# Side-chain swaps in a minibinder against a DUF2147 protein

The target is a DUF2147 domain-containing protein from Candidatus Yanofskybacteria, possibly just one domain of it: MKKEYFLKCWVGPGMFPDERSICFKDKDGNDISGFVWAGAVDEENGLVRVDICNETLDVFLVTNGGWELFMSRRVWVPKDAIVIKNKEK

The starting binder is a helical design of 93 residues: GYREVAAKVRLLASAAGRQDKEEAVGRFSSEEDARDFAREFVRVVSARVRGDSPMARRLREYLKILGEQVDSYTAEELILVMVAIQHMFLAIQ

Predicted structure:
Amino acid sequence: MKKEYFLKCWVGPGMFPDERSICFKDKDGNDISGFVWAGAVDEENGLVRVDICNETLDVFLVTNGGWELFMSRRVWVPKDAIVIKNKEK
Amino acid sequence: GYREVAAKVRLLASAAGRQDKEEAVGRFSSEEDARDFAREFVRVVSARVRGDSPMARRLREYLKILGEQVDSYTAEELILVMVAIQHMFLAIQ
């Protein structure tokens, strides 16, 4: 069984076909926004795929391999902002 | 000017981070109001991008594309694009 982690976010268009814009809040309520690879985004459900780098009791440290320099490479987010899915493929 | 535009984009970003589409879109009276604002956003931010680094060139390219395509976006789409571009602009200051 393989788990994938997704961060809840608002999804918008990118300036190129292979990217999308996203916006969400970090653990402190700061607005985080940027452009990410379109393949990492589930537009219908407002989700972006992330990797878990670390965790505490209440928060995950997340990253996305395609994040641009204008977004933090690692961001602490509340655990309730993460959706866990069991990937069958 | 830039100060007023940036202040409104900050309010849009706050709503967008909460994923409150109604609040964010509600700050415009119409699609055309959002498009007019986006044109002003492109104008004032472009005037402030300095230097010739790869990131400055990419930002200018994004602003150029947005300015050319503004009429093809809904208010909701314009909000997310402006918020992301503004974040990028602030990161290279």
């Amino acid at each position: 069984m393989k788990k994938e982690y997704f961060l809840k976010c608002w999804v918008g268009p990118g300036m190129f076909p292979d990217e999308r814009s996203i916006c969400f809040k970090d653990k402190d309520g700061n607005d985080i926004s940027g452009f990410v690879w379109a393949g990492a985004v589930d537009e219908e459900n407002g989700l972006v795929r992330v990797d878990i780098c670390n965790e505490t009791l209440d928060v995950f440290l997340v990253t996305n391999g395609g994040w641009e320099l204008f977004m933090s490479r690692r961001v602490w987010v509340p655990k309730d902002a993460i959706v866990i899915k069991n990937k069958e493929k | 000017g830039y100060r007023e535009v940036a202040a409104k984009v900050r309010l849009l970003a706050s709503a967008a981070g909460r994923q409150d589409k109604e609040e964010a879109v509600g700050r415009f009276s119409s699609e055309e109001d959002a498009r007019d604002f986006a044109r002003e956003f492109v104008r004032v931010v472009s005037a402030r991008v300095r230097g010739d680094s790869p990131m400055a060139r990419r930002l200018r390219e994004y602003l150029k594309i947005l300015g050319e395509q503004v009429d093809s976006y809904t208010a909701e789409e314009l909000i997310l694009v402006m918020v992301a571009i503004q974040h990028m602009f602030l990161a290279i200051q």

The site is mostly beta strand, with loops contributing the target's M15, F16 and F70. Binder helix 5 lies across the strands, helix 4 meets the target's M15, F16 and E19, and helices 1 and 2 sit by its W10, with helix 1 also reaching its K25 and D31. All structures and binding effects here are computational predictions, not measurements.

Each variant is made from the best design so far and compared with it.

## G17->M

Here is the prediction for G17->M: binding is down. The glycine in helix 1 only grazes the target's C23, F24, K25 and D31. Methionine packs against them, but binder R18 loses its packing on target K25. The added bulk may crowd this corner, so more contact need not mean a better fit.

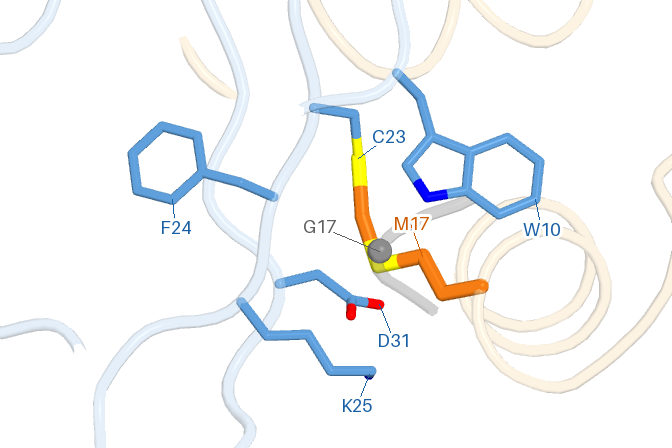
G17->M near target C23, F24, K25 and D31, with the old side chain gray, the new one orange and target residues blue. These views use one predicted model apiece and draw its polar contacts as dashes; some don't hold up in repeat predictions, and the text doesn't count them.

## A13->E

A13->E makes predicted binding weaker. Both side chains rest on the target's D31 from helix 1, but glutamate brings a negative charge close to that aspartate. Repulsion is the likely cost, and binder R18 also slips off target K25.

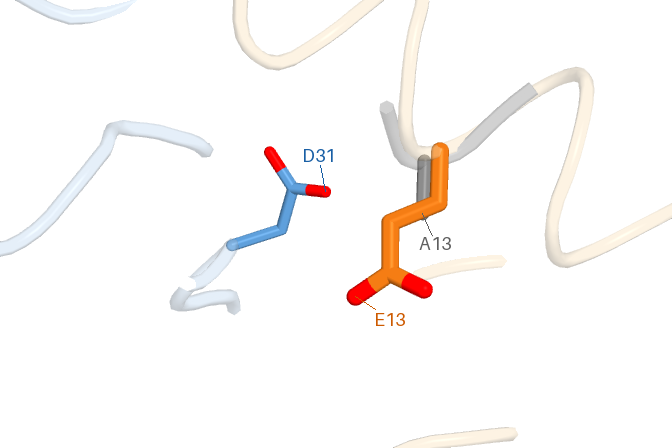
A13->E beside target D31.

## L80->A

With L80->A, the modelled complex seems about as tightly bound. The leucine in helix 5 packs on the target's W10, G12 and I22, while alanine has only glancing contacts. Neighbors may compensate: binder I79 picks up target W10, and binder V83 and H87 take over from A84 in hydrogen bonding to target S33. The swap is not kept.

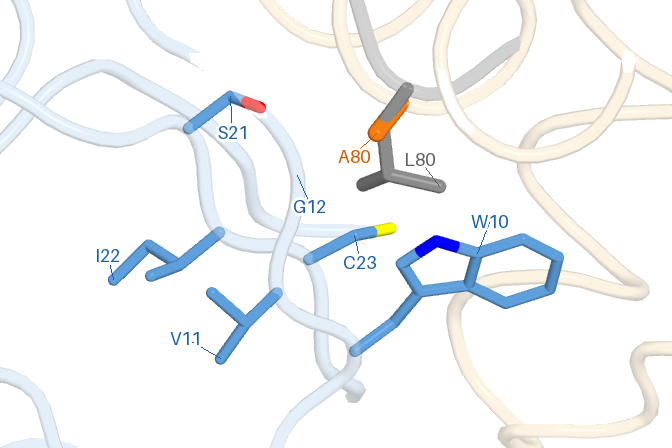
L80->A among target W10, G12, S21 and I22.

## A84->Q

A84->Q is predicted to be a strongly affinity-reducing change. The alanine in helix 5 sits against the target's G34 and F35 and makes a backbone hydrogen bond to its S33. With glutamine, the binder cannot be placed reliably, so its new contacts are unknown. Most likely the helix runs too close to the strand to admit a long side chain.

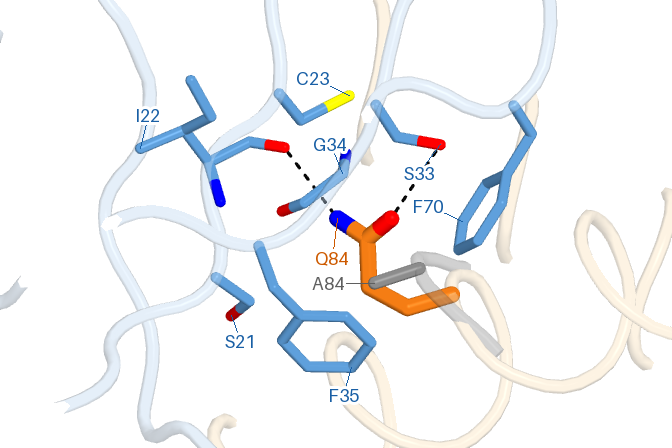
A84->Q by target S33, G34 and F35.

## A13->L/Q19->F

The computed call for A13->L/Q19->F is that binding is flat. Leucine rests on the target's D31 as alanine does, without adding a charge. In the loop after helix 1, phenylalanine keeps glutamine's contact with target C9 but drops W10, and binder R18 leaves target K25. The extra hydrophobic surface seems to find nothing new to cover, and neither swap is kept.

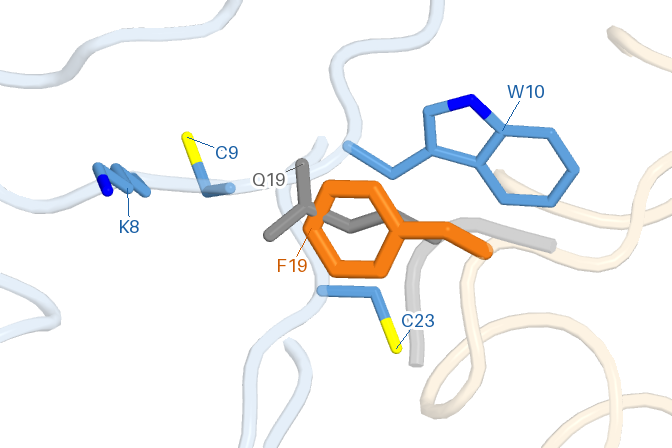
Q19->F near target C9 and W10.

## R18->E

R18->E makes predicted binding essentially no different. The arginine in helix 1 lies near the target's like-charged K25, and glutamate turns that pairing into a salt bridge. Meanwhile binder A84 loses its hydrogen bond to target S33. That loss, or competition from water, may cancel the benefit, and R18 stays.

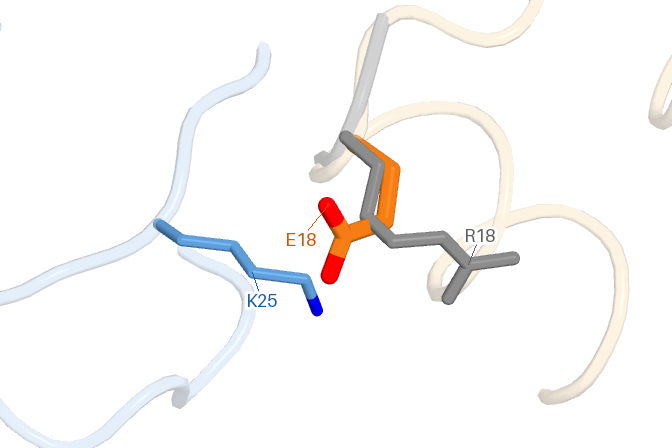
R18->E next to target K25.

## L80->N/I85->L

With L80->N/I85->L, the modelled complex seems far more loosely bound. Asparagine hydrogen bonds to the backbone of target W10 but gives up leucine's contact with target I22. L85 packs on target F35 as isoleucine does. Binder I79 gains target W10, and binder A84 loses its bond to target S33.

Since alanine is tolerated at 80, lost bulk is a poor explanation. Burying a polar amide may be the problem, though I85->L could contribute.

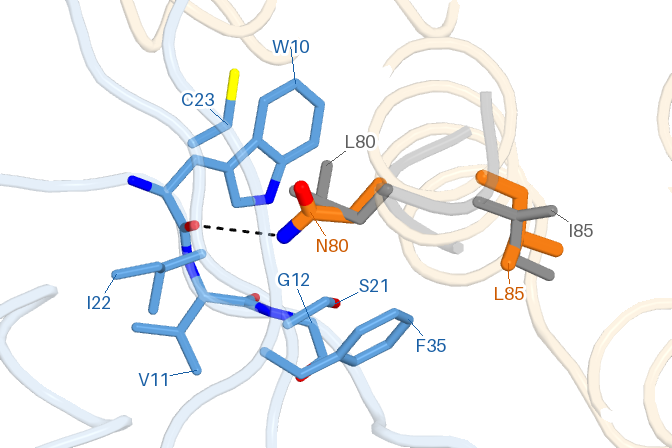
L80->N/I85->L with target W10, G12, I22 and F35.

## A16->K/M88->E

A16->K/M88->E is an affinity-reducing change in the prediction. In helix 1, lysine leaves alanine's spot on the target's W10 and C23 and lies against its like-charged K25. In helix 5, glutamate loses methionine's packing on target F70 and only brushes F35. Both trade nonpolar contact for a charge, so either could be responsible.

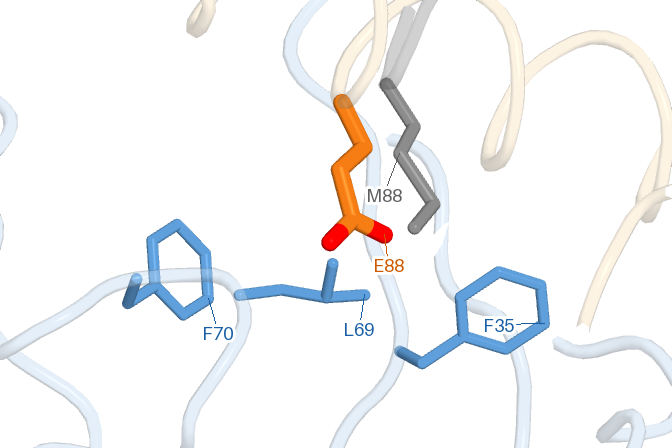
M88->E near target F35, L69 and F70.

## A16->L/E61->L

For A16->L/E61->L, predicted binding is flat. L16 makes a backbone hydrogen bond to target W10 in place of alanine's packing on W10 and C23. In helix 4, L61 has less contact with target F16 than glutamate does. Neither leucine appears to find a pocket, and the pair is dropped.

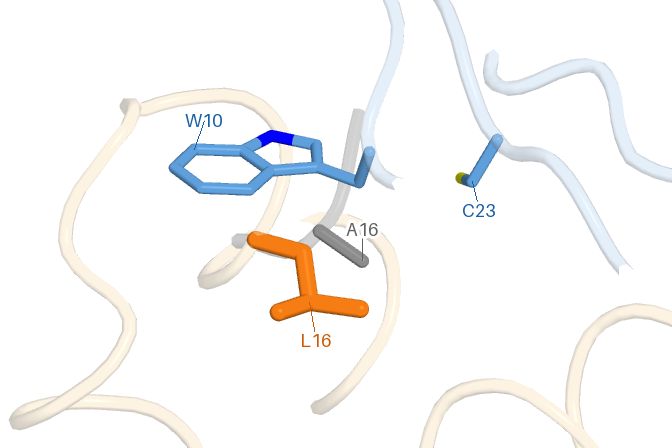
A16->L beside target W10 and C23.

## E61->A/V83->G

E61->A/V83->G makes computed binding weaker. A61 no longer reaches the target's F16. In helix 5, valine only skims the target's C23 and S33, and glycine skims S33 alone, while binder A84 trades its hydrogen bond to that serine for packing. The lost F16 contact may matter, as may glycine's tendency to destabilize a helix.

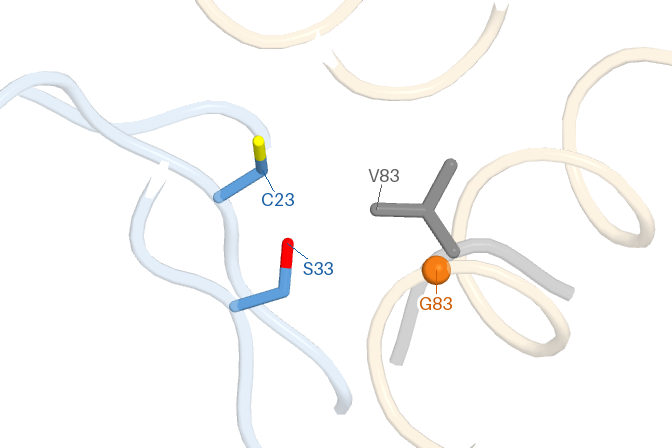
V83->G near target C23 and S33.

## Y62->R

With Y62->R, the modelled complex seems more tightly bound. The tyrosine in helix 4 packs on the target's M15, F16, E19 and F35 and hydrogen bonds to that glutamate. Arginine keeps the contacts with M15, F16 and F35 and forms a salt bridge with E19.

It probably suits the spot because its long stem can lie along nonpolar residues while its charged tip meets the acid. This is the new best design so far, and R62 carries forward.

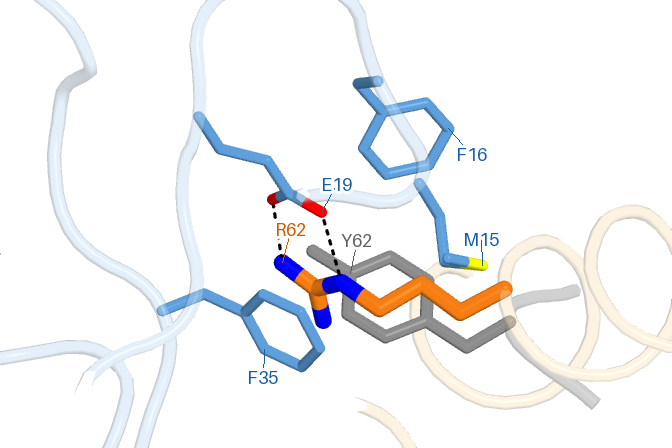
Y62->R with target M15, F16, E19 and F35.

## E76->L/V81->W

E76->L/V81->W is predicted to reduce affinity sharply. Both positions are in helix 5. Glutamate packs on and hydrogen bonds to target W10, whereas leucine makes no lasting contact. Tryptophan replaces valine's packing on the target's P13 and M15 with a hydrogen bond to the P13 backbone and packing on G14, M15 and F35.

Binder E61 and R62 both lose target F16, and binder Y73 loses target P13. The large ring may be pushing its neighbors away, though the lost W10 bond could also count.

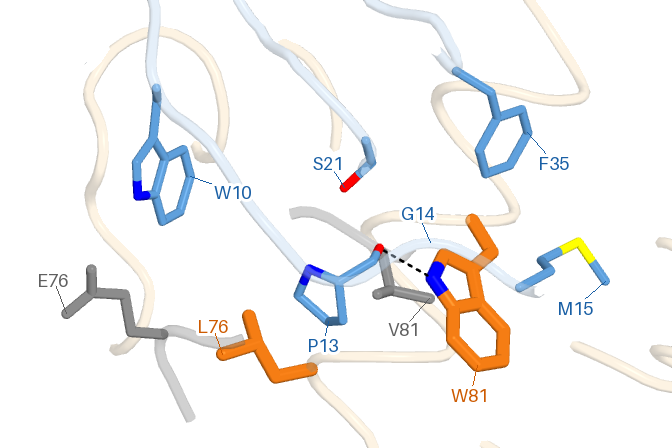
E76->L/V81->W around target W10, P13, M15 and F35.

## A16->L/V81->A

Here is the prediction for A16->L/V81->A: binding is far down. L16 hardly meets target W10, and A81 falls short of valine's packing on the target's P13 and M15. Binder E76 and L80 also lose target W10, and binder Y73 loses target M15.

A16->L appears in an earlier neutral pair, so suspicion falls on a gap left at 81. The partner swap and background differ, however, so that remains an inference.

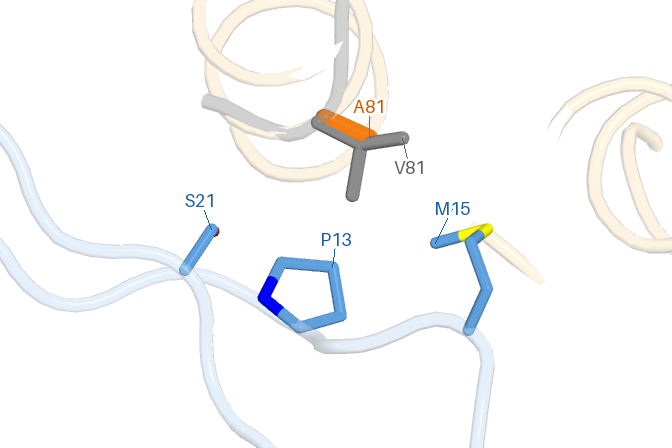
V81->A by target P13 and M15.

## S14->D/I85->N

S14->D/I85->N makes predicted binding stronger. In helix 1, aspartate keeps serine's backbone hydrogen bond to target D31 and adds a salt bridge to target K25, although it sits near D31's like charge. N85 still packs on target F35. Binder L80 gains the target's S21 and I22, and binder A13 gains D31, while binder Y73 loses target M15 and A84 loses its bond to target S33.

The salt bridge is a plausible cause, but neither swap is tested alone. Both carry forward in the new best design so far.

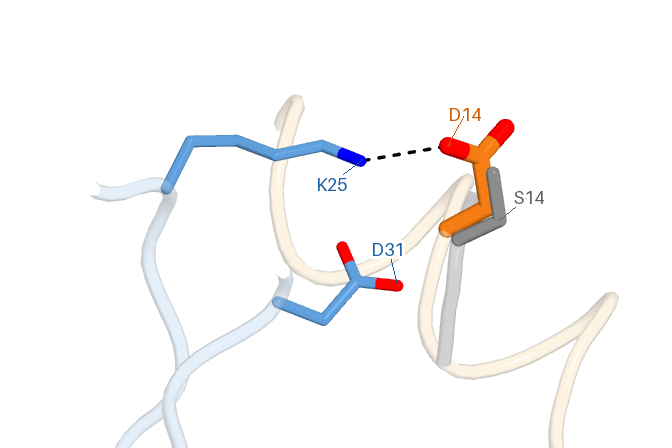
S14->D with target K25 and D31.

## L80->M

With L80->M, the modelled complex seems just as tightly bound. Methionine covers the same target residues that leucine now does: W10, V11, G12, S21, I22 and C23. One nonpolar side chain appears to stand in for another, and L80 stays.

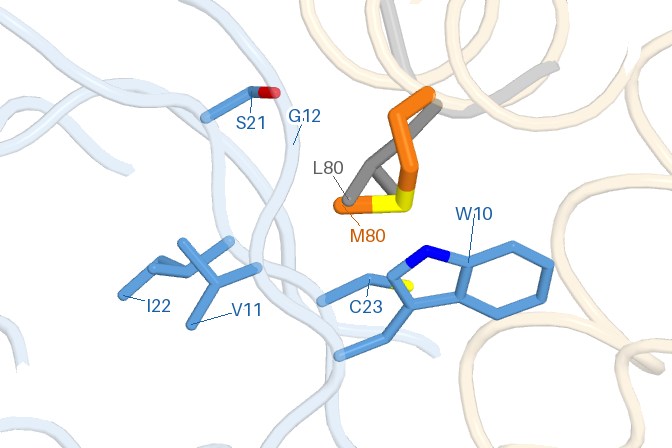
L80->M over target W10, V11, G12, S21, I22 and C23.

## K21->T

K21->T is an affinity-reducing change in the prediction. Both side chains touch target W10 from helix 2, but with threonine, binder L80 loses the target's S21, I22 and C23. Lysine's long stem may help seat the binder, though the contacts don't show how the effect reaches helix 5.

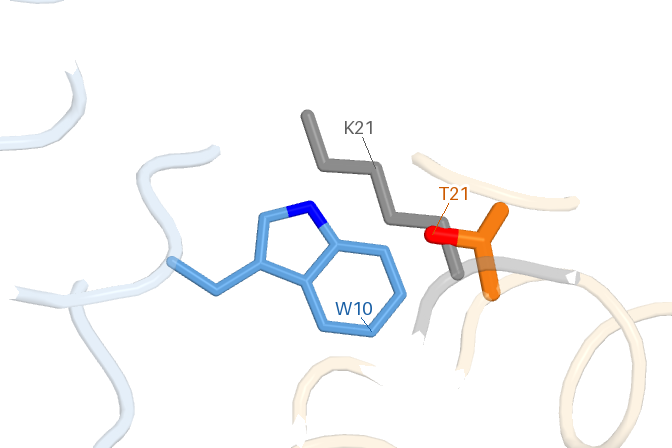
K21->T against target W10.

## A91->L

The computed call for A91->L is that binding is flat. Near the end of helix 5, alanine packs on the target's F70, while leucine only brushes F70 and M71. The larger side chain seems to add no useful packing and is not kept.

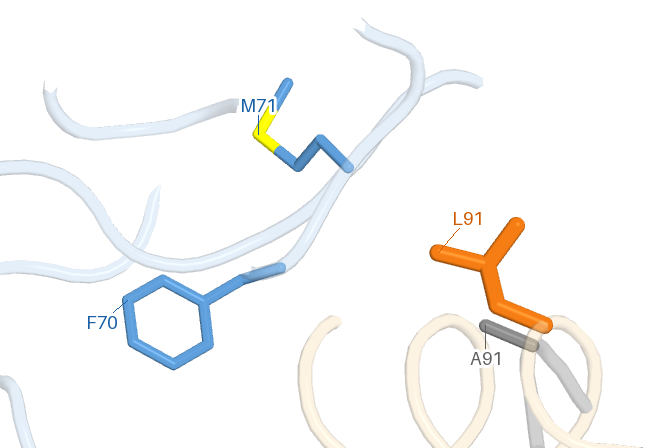
A91->L near target F70 and M71.

## E77->Y

E77->Y makes predicted binding much weaker. In helix 5, tyrosine keeps glutamate's packing on target P13 and adds a hydrogen bond to target E43, while binder L80 loses target V11. The ring may shift the helix, but these contacts don't explain so large a drop.

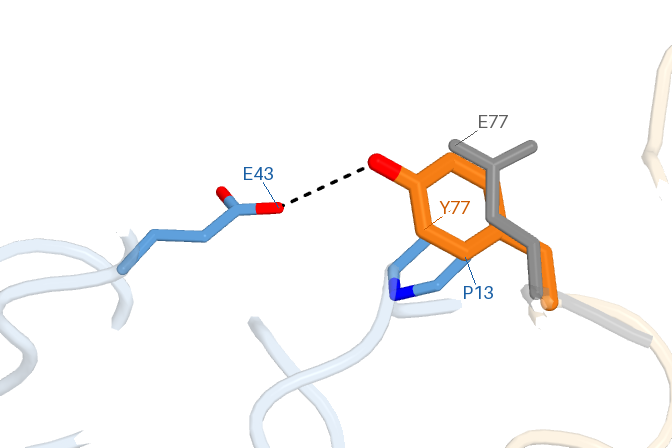
E77->Y with target P13 and E43.

## The final design

The best design overall carries S14->D/Y62->R/I85->N. It is predicted to bind far better than the start, with a confidently modelled interface.

Its sequence is: GYREVAAKVRLLADAAGRQDKEEAVGRFSSEEDARDFAREFVRVVSARVRGDSPMARRLRERLKILGEQVDSYTAEELILVMVANQHMFLAIQ

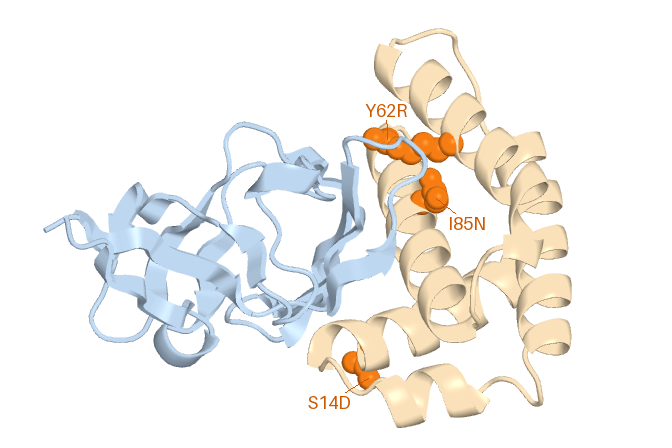
The whole final complex, with the target pale blue, the binder pale orange and the side chains that differ from the start as orange spheres.

## What this target wants from a binder

The predictions favor a helix lying close along the target's strands. Keep binder position 84 small against the target's G34 and F35. Position 80 accepts alanine, leucine or methionine by target W10. Valine looks well sized at 81 for the target's P13 and M15, although the evidence comes from paired swaps.

The best-supported gain is arginine at binder 62, which combines packing on the target's M15, F16 and F35 with salt bridges to its E19 and, in the final model, E68. Aspartate at 14, facing target K25, is favored together with asparagine at 85. Keep binder K21 and E76 on target W10, E77 on target P13, and M88 on the target's F35 and L69.

The predictions argue against an acid at binder 13, methionine at 17, threonine at 21, tyrosine at 77 and glutamine at 84. Paired swaps also caution against asparagine at 80, glycine at 83 and charges at 16 or 88. Extra hydrophobic bulk at the edges brings no predicted gain, and a new hydrogen bond or salt bridge does not guarantee one, so check what the neighboring residues lose.